Researcher: The surface our nanobody covers is a mostly helical patch of ParA, a chromosome partitioning protein from Aeromonas.

The target sequence: MVVAHSKGGTGKTTAAVQLAGEMGITTLVDLDRHLCLATMNELRPDDMKWRLHSNVTGEQLAALIESDQDLLIDCGGYDSNLTRAAIAYSDIVICPANDDITELRGLVAFNDTLAEIEREYDLEQPLMGHVLTAKTHPSRRDFSRLTDAVASLPHLTMLTSKLSRRNDFGIMMDAGLGVTERTATAHSEAGKEVKALATEVMGILNS

The starting nanobody, numbered sequentially along its chain: QVQLQESGGGLVQPGGSLRLSCAASGTISDLEFMGWYRQAPGKERELVASIFEEGTTGYAESVEGRFTISRDNVKNTLYLQMNSLKPEDTAMYYCRDYDDDSWGQGTQVTVSS

Predicted structure:
């Protein structure tokens, strides 16, 4: 089970769509009240539609989590009982962030939320958020603002993968498809980034 | 355009202590996140300690328990209290403001008998 969570809105729908496409996850839960994944799913071809669950109750979420299926849950930017439950029972938490100084307050707040969830649910293992560098210029080389900040936050760790600011990620809005789900973009630089991300996430899940 | 001025470096014997200061002046940003780096001769700059405006801190493993980072948000000053100093702590120490991505000129710390 994979949970995508973005404080401040940076890269949330992009990361969810790209990971679902590359990892072959076809059952999604959208906890974001703006219904961004539902909009994407309407654009998808009929034979590629997700099994998308929107506006779920706590009982429905619990049933989906207890099912023996791969799930991607988009928590959006909301801290709620539903999003906390999704995080607490997830196998991995992914948090997209760019390296803008204004994003760092969101990371501090999310670190504190993860600490609260760990205590509230009495988790046996440390609850970690995996920070995904997102929406930075493709030529950017120095990410020390973000990596130094995350190193100071005990419930966050950096992914080595990133999803840069690239036009091929924008094409997603035209067809509701991830870049690796489309022949035209699957081998692009955007496609390479998504494949590297998915490989890294699978490595963490199988460890 | 923040201007950063380090002070407090010097020569000290092993086991000694120093307190570094970094005064911020000029056009002051929010100073949301600041840190201390060091660079020993022939080595790359490395992070020593960092601190958020709200007080959350991080430390390199090599200095944890010996060094304490702190800040005075009224004076816009960053501090590094260095205790139990070792010869391997010998380096130029730099203050960094991540808001502007600004660096000070550095202050030399030499730990030698």
């Amino acid at each position: 089970m994979v949970v995508a969570h973005s404080k401040g809105g940076t890269g949330k729908t992009t990361a969810a769509v790209q990971l679902a496409g590359e990892m072959g996850i076809t059952t999604l839960v959208d906890l974001d009240r703006h219904l961004c994944l539902a909009t994407m799913n309407e654009l998808r071809p009929d034979d590629m539609k997700w099994r998308l669950h929107s506006n779920v109750t706590g009982e429905q979420l619990a049933a989906l989590i207890e099912s023996d299926q791969d799930l991607l849950i988009d928590c959006g930017g909301y801290d709620s009982n539903l999003t906390r439950a999704a995080i607490a029972y997830s196998d991995i938490v992914i948090c997209p962030a760019n390296d803008d100084i204004t994003e760092l307050r969101g990371l501090v707040a999310f670190n504190d939320t993860l600490a609260e969830i760990e205590r509230e649910y009495d988790l046996e293992q440390p609850l970690m958020g995996h920070v995904l560098t997102a929406k930075t210029h493709p030529s950017r080389r120095d990410f020390s603002r973000l990596t130094d900040a995350v190193a100071s936050l005990p419930h966050l760790t950096m992914l080595t993968s990133k999803l840069s600011r690239r036009n091929d990620f924008g094409i997603m809005m035209d067809a509701g498809l991830g870049v690796t789900e489309r022949t035209a973009t699957a081998h692009s630089e955007a496609g390479k980034e998504v494949k590297a991300l998915a490989t890294e996430v699978m490595g963490i899940l199988n460890s | 355009q923040v201007q950063l001025q380090e002070s407090g470096g010097g020569l000290v014997q092993p086991g000694g202590s120093l307190r570094l200061s970094c005064a911020a002046s000029g056009t002051i940003s929010d100073l949301e996140f600041m840190g201390w780096y060091r660079q020993a001769p022939g080595k790359e700059r490395e992070l020593v300690a960092s601190i958020f405006e709200e007080g959350t801190t991080g430390y390199a493993e090599s200095v944890e328990g010996r060094f304490t980072i702190s800040r005075d948000n009224v004076k816009n000053t960053l501090y590094l209290q260095m205790n139990s100093l070792k010869p391997e702590d010998t380096a130029m120490y730099y203050c960094r403001d991540y808001d502007d991505d600004s660096w000070g000129q550095g202050t030399q710390v030499t730990v030698s008998s």

Modeller: The patch has hydrophobic side chains at I101, L104 and V108 beside a charged R105, and a second stretch that includes S144, R145, D148 and S152. All structures and effects on binding here are a prediction model's presumably reasonable guesses, not measurements.

Researcher: The first step is Y98→H in the binder's CDR3. The tyrosine rests on target R145 and D148, with a backbone hydrogen bond to the former and another hydrogen bond to the latter.

Modeller: That is predicted to be strongly deleterious, leaving no reliable binding pose. Histidine's smaller, more polar ring may cover R145 less well.

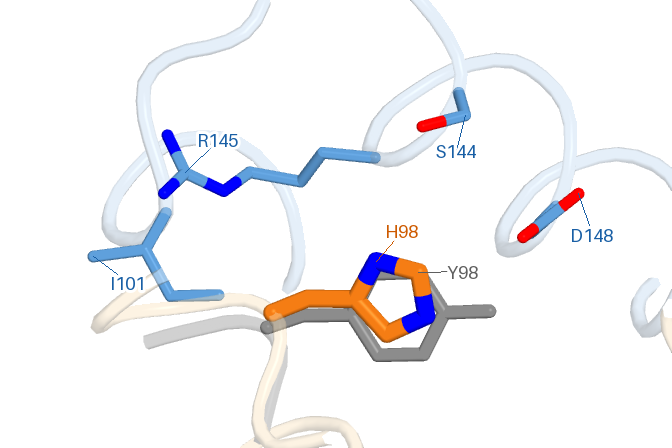
Y98→H overlaid on the earlier pose near target R145 and D148, with the old side chain gray, the new one orange and target residues blue. Here and below, any dashes link polar atoms that lie close in one sampled model; the discussion ignores those that don't recur across predictions.

Researcher: What about F33→L + E53→Q + E54→M? F33 in CDR1 lies against target L104, D148 and A149. In CDR2, E53 grazes target R105 and E54 contacts V108.

Modeller: The predicted effect is severely deleterious, with no trustworthy pose. A ring and two negative charges go at once, so the blame cannot be divided.

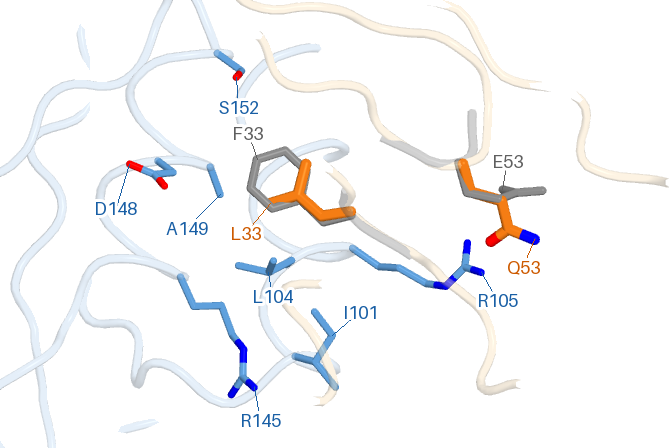
F33→L + E53→Q overlaid on the earlier pose near target L104, R105 and D148.

Researcher: And E53→D + G58→L + Y98→F? E53 only brushes target R105, G58 in CDR2 hardly reaches target S152, and Y98 holds R145 and D148.

Modeller: This is predicted to be beneficial and becomes the running best. D53 forms a salt bridge with target R105, and L58 settles against V108, S152 and L153. F98 keeps the R145 contacts but gives up D148. The pose shifts: binder F33 and F52 gain target I101, F33 leaves D148 and A149, and binder S50 loses its hydrogen bond to S152. Charge pairing and added hydrophobic cover probably help, though no substitution is isolated.

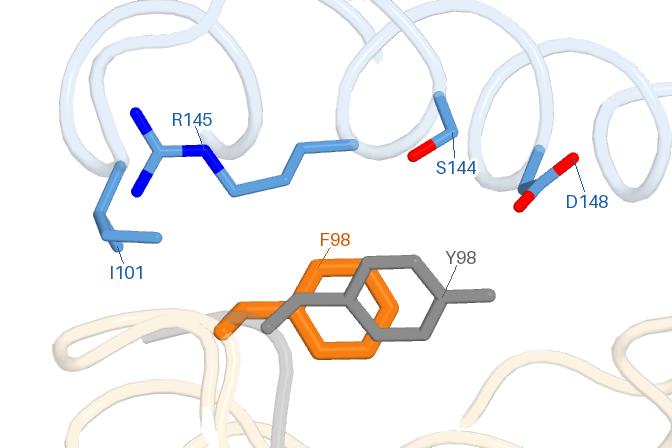
Y98→F beside target R145 and D148.

Researcher: On that design, take T56→G + Y59→K. These CDR2 residues only skim target V108 and S152, respectively.

Modeller: The pair is predicted to be highly deleterious, and the pose becomes uncertain. Such light contacts don't explain it; the loop's shape may depend on these residues.

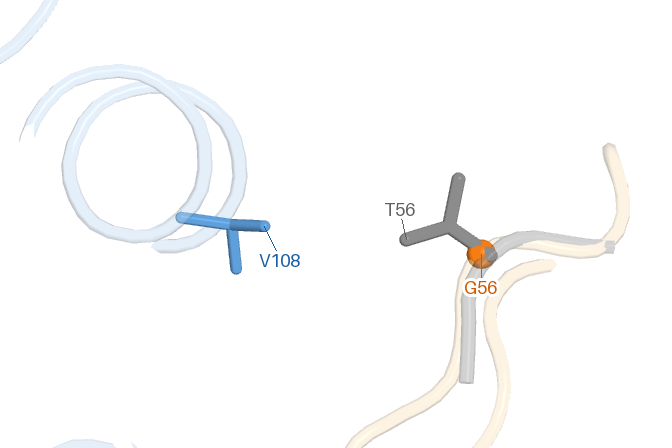
T56→G overlaid on the earlier pose near target V108.

Researcher: What does F98→W do? The phenylalanine lies on target R145 and makes a backbone hydrogen bond to it.

Modeller: It comes out as strongly deleterious in the prediction, with no dependable pose. The larger indole may not fit where a six-membered ring does.

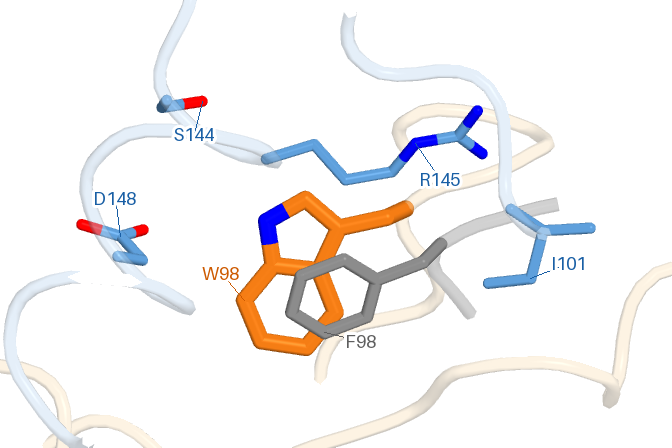
F98→W beside target S144, R145 and D148.

Researcher: Consider F52→Q + T56→W + Y59→L. F52 in CDR2 now covers target I101, L104, R105 and V108, while T56 and Y59 just brush V108 and S152.

Modeller: Together they are predicted to be very deleterious, and no convincing pose emerges. A polar amide over that hydrophobic patch is a plausible cause, but the other substitutions could contribute.

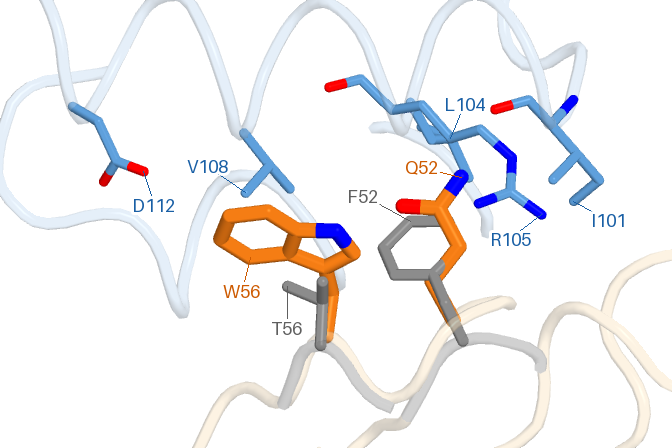
F52→Q + T56→W overlaid on the earlier pose near target L104, R105 and V108.

Researcher: How about Y59→Q + R96→T + D99→E? R96 in CDR3 hydrogen-bonds to target S144 and forms a salt bridge with D148. Binder Y59 grazes target S152, and binder D99 grazes I101 and R145.

Modeller: A heavily deleterious effect is predicted, without a credible pose. Threonine lacks arginine's reach and charge, so I suspect the loss of the D148 pairing, though it is not tested alone.

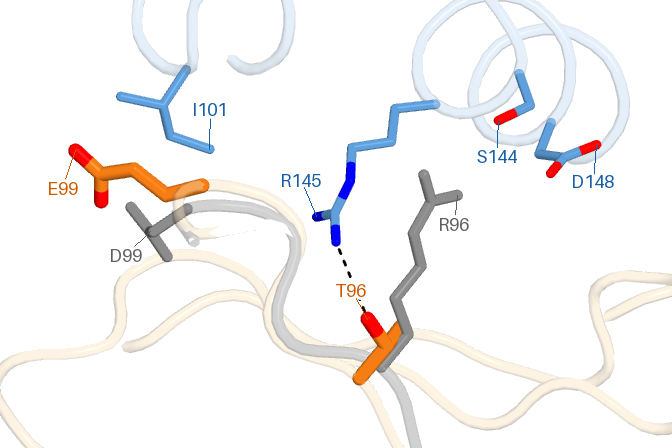
R96→T + D99→E near target S144, R145 and D148.

Researcher: And F52→D by itself, replacing the ring over target I101, L104, R105 and V108?

Modeller: It is predicted to be sharply deleterious, with no pose to rely on. Even with R105 nearby, a short carboxylate probably cannot replace hydrophobic cover, and it is costly to bury.

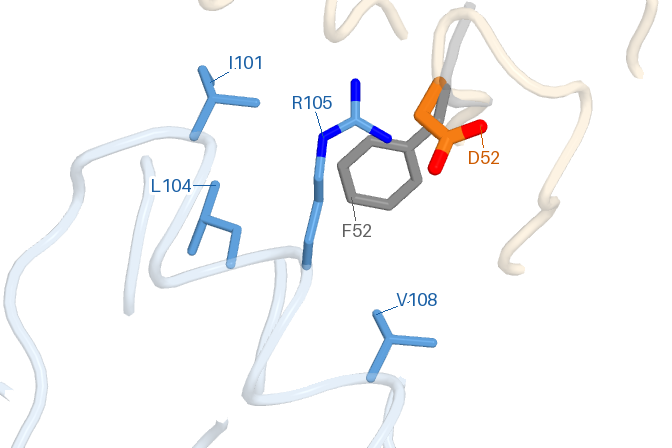
F52→D overlaid on the earlier pose near target I101, L104, R105 and V108.

Researcher: Next is E54→D. In the running best, this glutamate forms a salt bridge with target R105.

Modeller: The substitution is predicted to be beneficial and is carried forward. D54 keeps the same salt bridge, so the contacts don't explain the gain. A shorter side chain may lose less freedom on pairing.

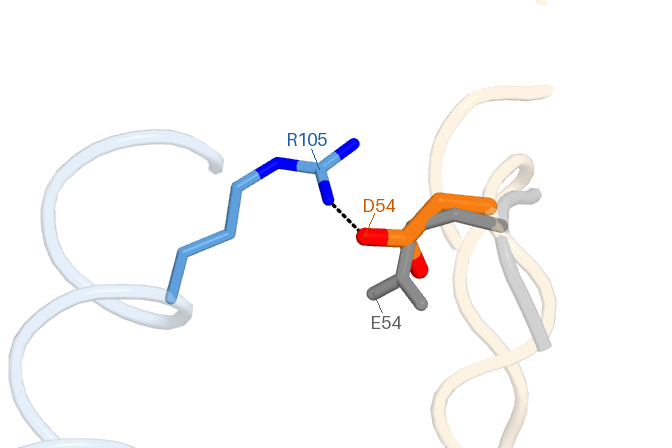
E54→D beside target R105.

Researcher: What about F52→L, at the ring that spans target I101, L104, R105 and V108?

Modeller: The prediction is strongly deleterious, and the pose is no longer reliable. Hydrophobicity alone seems insufficient; a broad, flat ring probably reaches across all four residues as leucine cannot.

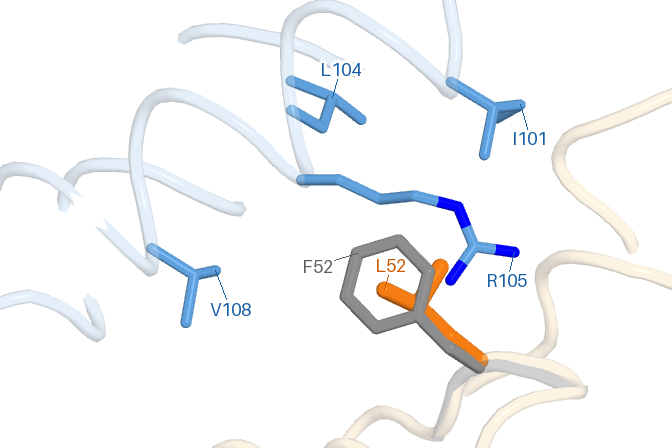
F52→L overlaid on the earlier pose near target I101, L104, R105 and V108.

Researcher: Now F98→W on the design carrying D54, again replacing the ring on target R145.

Modeller: Here too it is predicted to be very deleterious, although a pose forms. W98 contacts target S144, R145 and D148 and hydrogen-bonds to D148, but the backbone bond to R145 goes. Binder E32 swaps its salt bridge from target R105 to R145, and F33 leaves I101 and L104 for R145 and A149. The bulky ring seems to gain local contacts by displacing CDR1 from the hydrophobic patch.

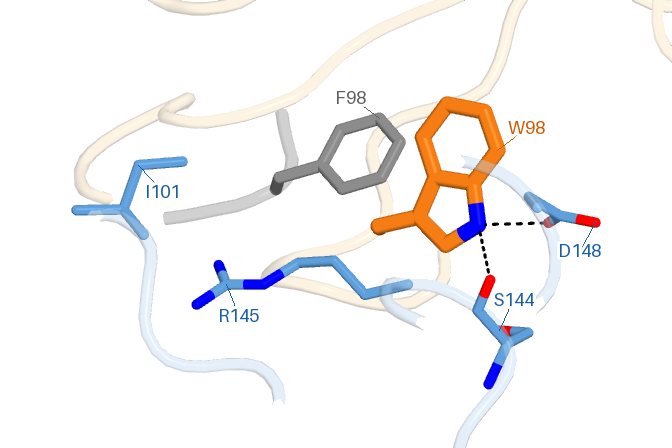
F98→W near target I101, R145 and D148.

Researcher: And F33→L + R96→K + F98→Y? F33 covers target I101 and L104, R96 holds S144 and D148, and F98 sits on R145.

Modeller: This set is predicted to be severely deleterious. L33 keeps only target I101, and K96 finds no stable partner. Y98 retains the R145 contacts and adds I101, and binder D101 is no longer close to the like charge of target D142. The losses at positions 33 and 96 likely outweigh this, since tyrosine works at 98 in the starting design.

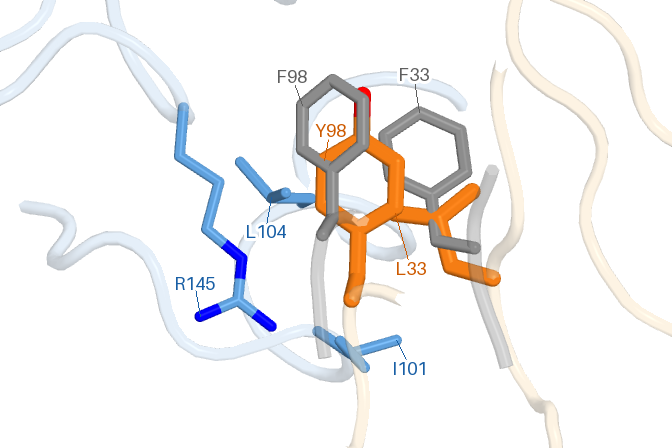
F33→L + F98→Y beside target I101, L104 and R145.

Researcher: Take R96→Y + D101→W. R96 bonds to target S144 and D148, while binder D101 in CDR3 sits near the similarly negative target D142.

Modeller: The predicted result is highly deleterious, with no credible pose. Any relief from repulsion may be outweighed by losing the salt bridge or by crowding from two large rings.

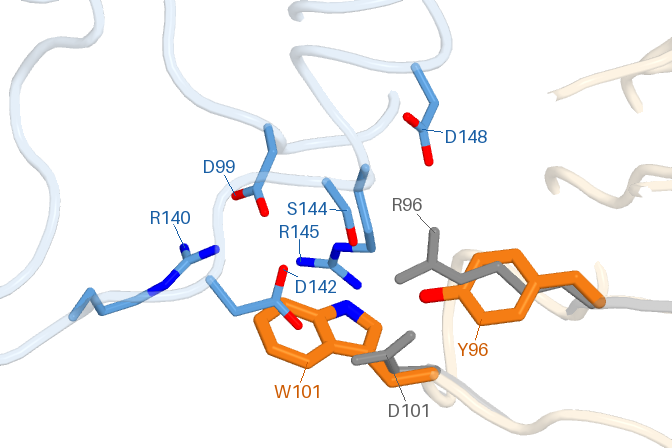
R96→Y + D101→W overlaid on the earlier pose near target D142, S144 and D148.

Researcher: What of T57→A + D100→E, in CDR2 and CDR3? Neither residue touches the target consistently.

Modeller: The pair is predicted to be beneficial, giving a new running best. Neither new side chain makes a lasting contact either, so the interface offers no explanation. An effect on loop shape is possible.

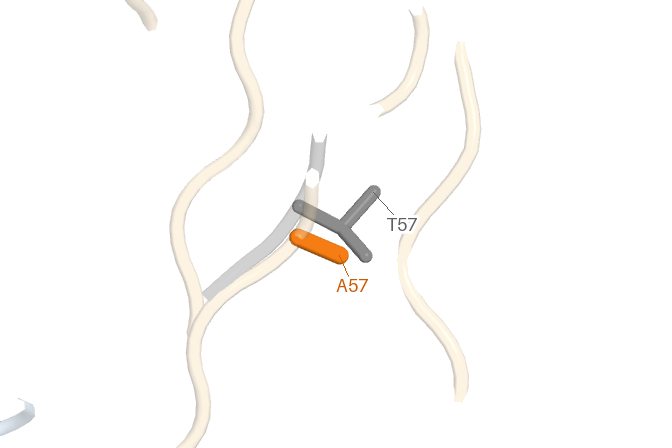
T57→A, with no target residue close enough to be drawn.

Researcher: How does E32→D + D54→F + F98→W fare? E32 in CDR1 touches target I101, both E32 and D54 form salt bridges with target R105, and F98 rests on R145.

Modeller: It is predicted to be strongly deleterious, with no secure pose. Tryptophan at 98 is already costly alone, so this says little about shortening one partner of R105 and removing another.

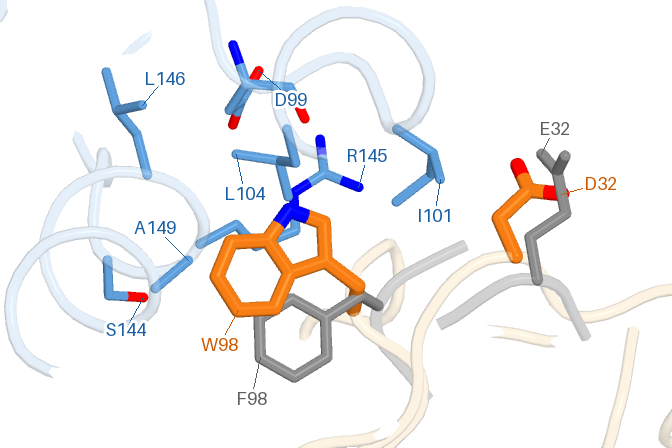
E32→D + F98→W overlaid on the earlier pose near target I101, L104 and R145.

Researcher: And F52→S + R96→K? F52 covers target I101, L104, R105 and V108, and R96 pairs with S144 and D148.

Modeller: The prediction is heavily deleterious, and no reliable pose remains. Serine probably leaves the patch uncovered, while lysine keeps the charge but lacks arginine's spread of hydrogen-bond donors. Either could be responsible.

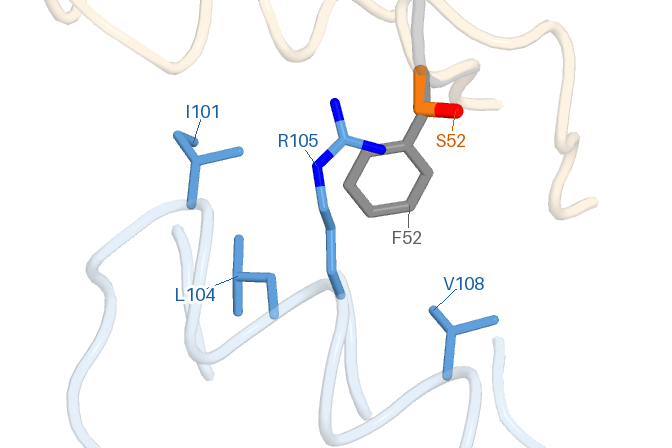
F52→S overlaid on the earlier pose near target I101, L104, R105 and V108.

Researcher: What about F33→S, where the ring lies against target I101 and L104?

Modeller: On its own it is predicted to be severely deleterious, without a dependable pose. A small polar side chain presumably leaves a gap over those two hydrophobic residues.

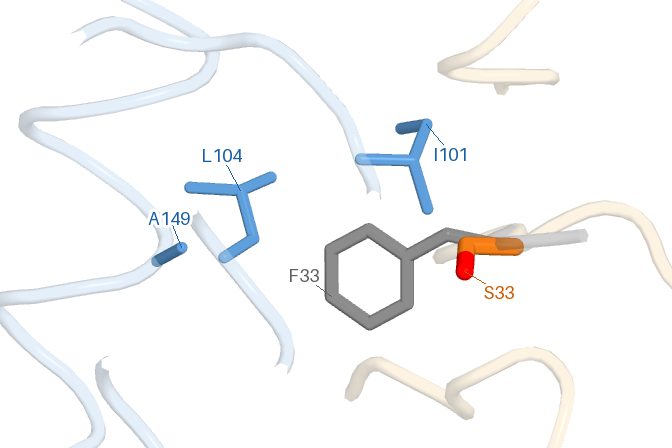
F33→S overlaid on the earlier pose near target I101, L104 and A149.

Researcher: Which design is best overall?

Modeller: The one carrying E53→D + E54→D + T57→A + G58→L + Y98→F + D100→E. It is predicted to bind far better than the start, with a confidently modelled interface.

Its sequence: QVQLQESGGGLVQPGGSLRLSCAASGTISDLEFMGWYRQAPGKERELVASIFDDGTALYAESVEGRFTISRDNVKNTLYLQMNSLKPEDTAMYYCRDFDEDSWGQGTQVTVSS

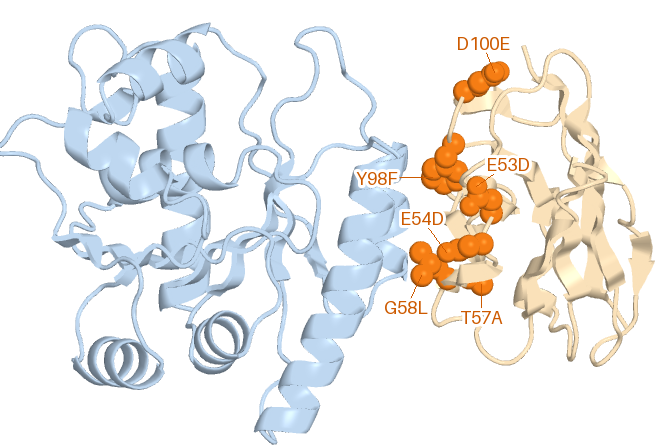
The final complex, with the target pale blue, the binder pale orange and side chains that differ from the start as orange spheres.

Researcher: So what does this target want from a binder?

Modeller: The predictions favor phenylalanine at binder positions 33 and 52 over the hydrophobic patch around target I101 and L104, with L58 extending the cover across V108 and L153. They favor acids around target R105, at binder 32, 53 and 54, with aspartate ahead of glutamate at 54. Target D148 is held by binder R96 and framework Y37 and L47; every variant lacking that arginine fares much worse, though always with other substitutions present. Target R145 suits a six-membered ring at binder 98, phenylalanine in the best design.

They disfavor smaller or polar side chains at 33 and 52, and histidine or tryptophan at 98. Binder T56 and Y59 also deserve caution: they make little contact, yet every combination that changes either is predicted to be strongly deleterious.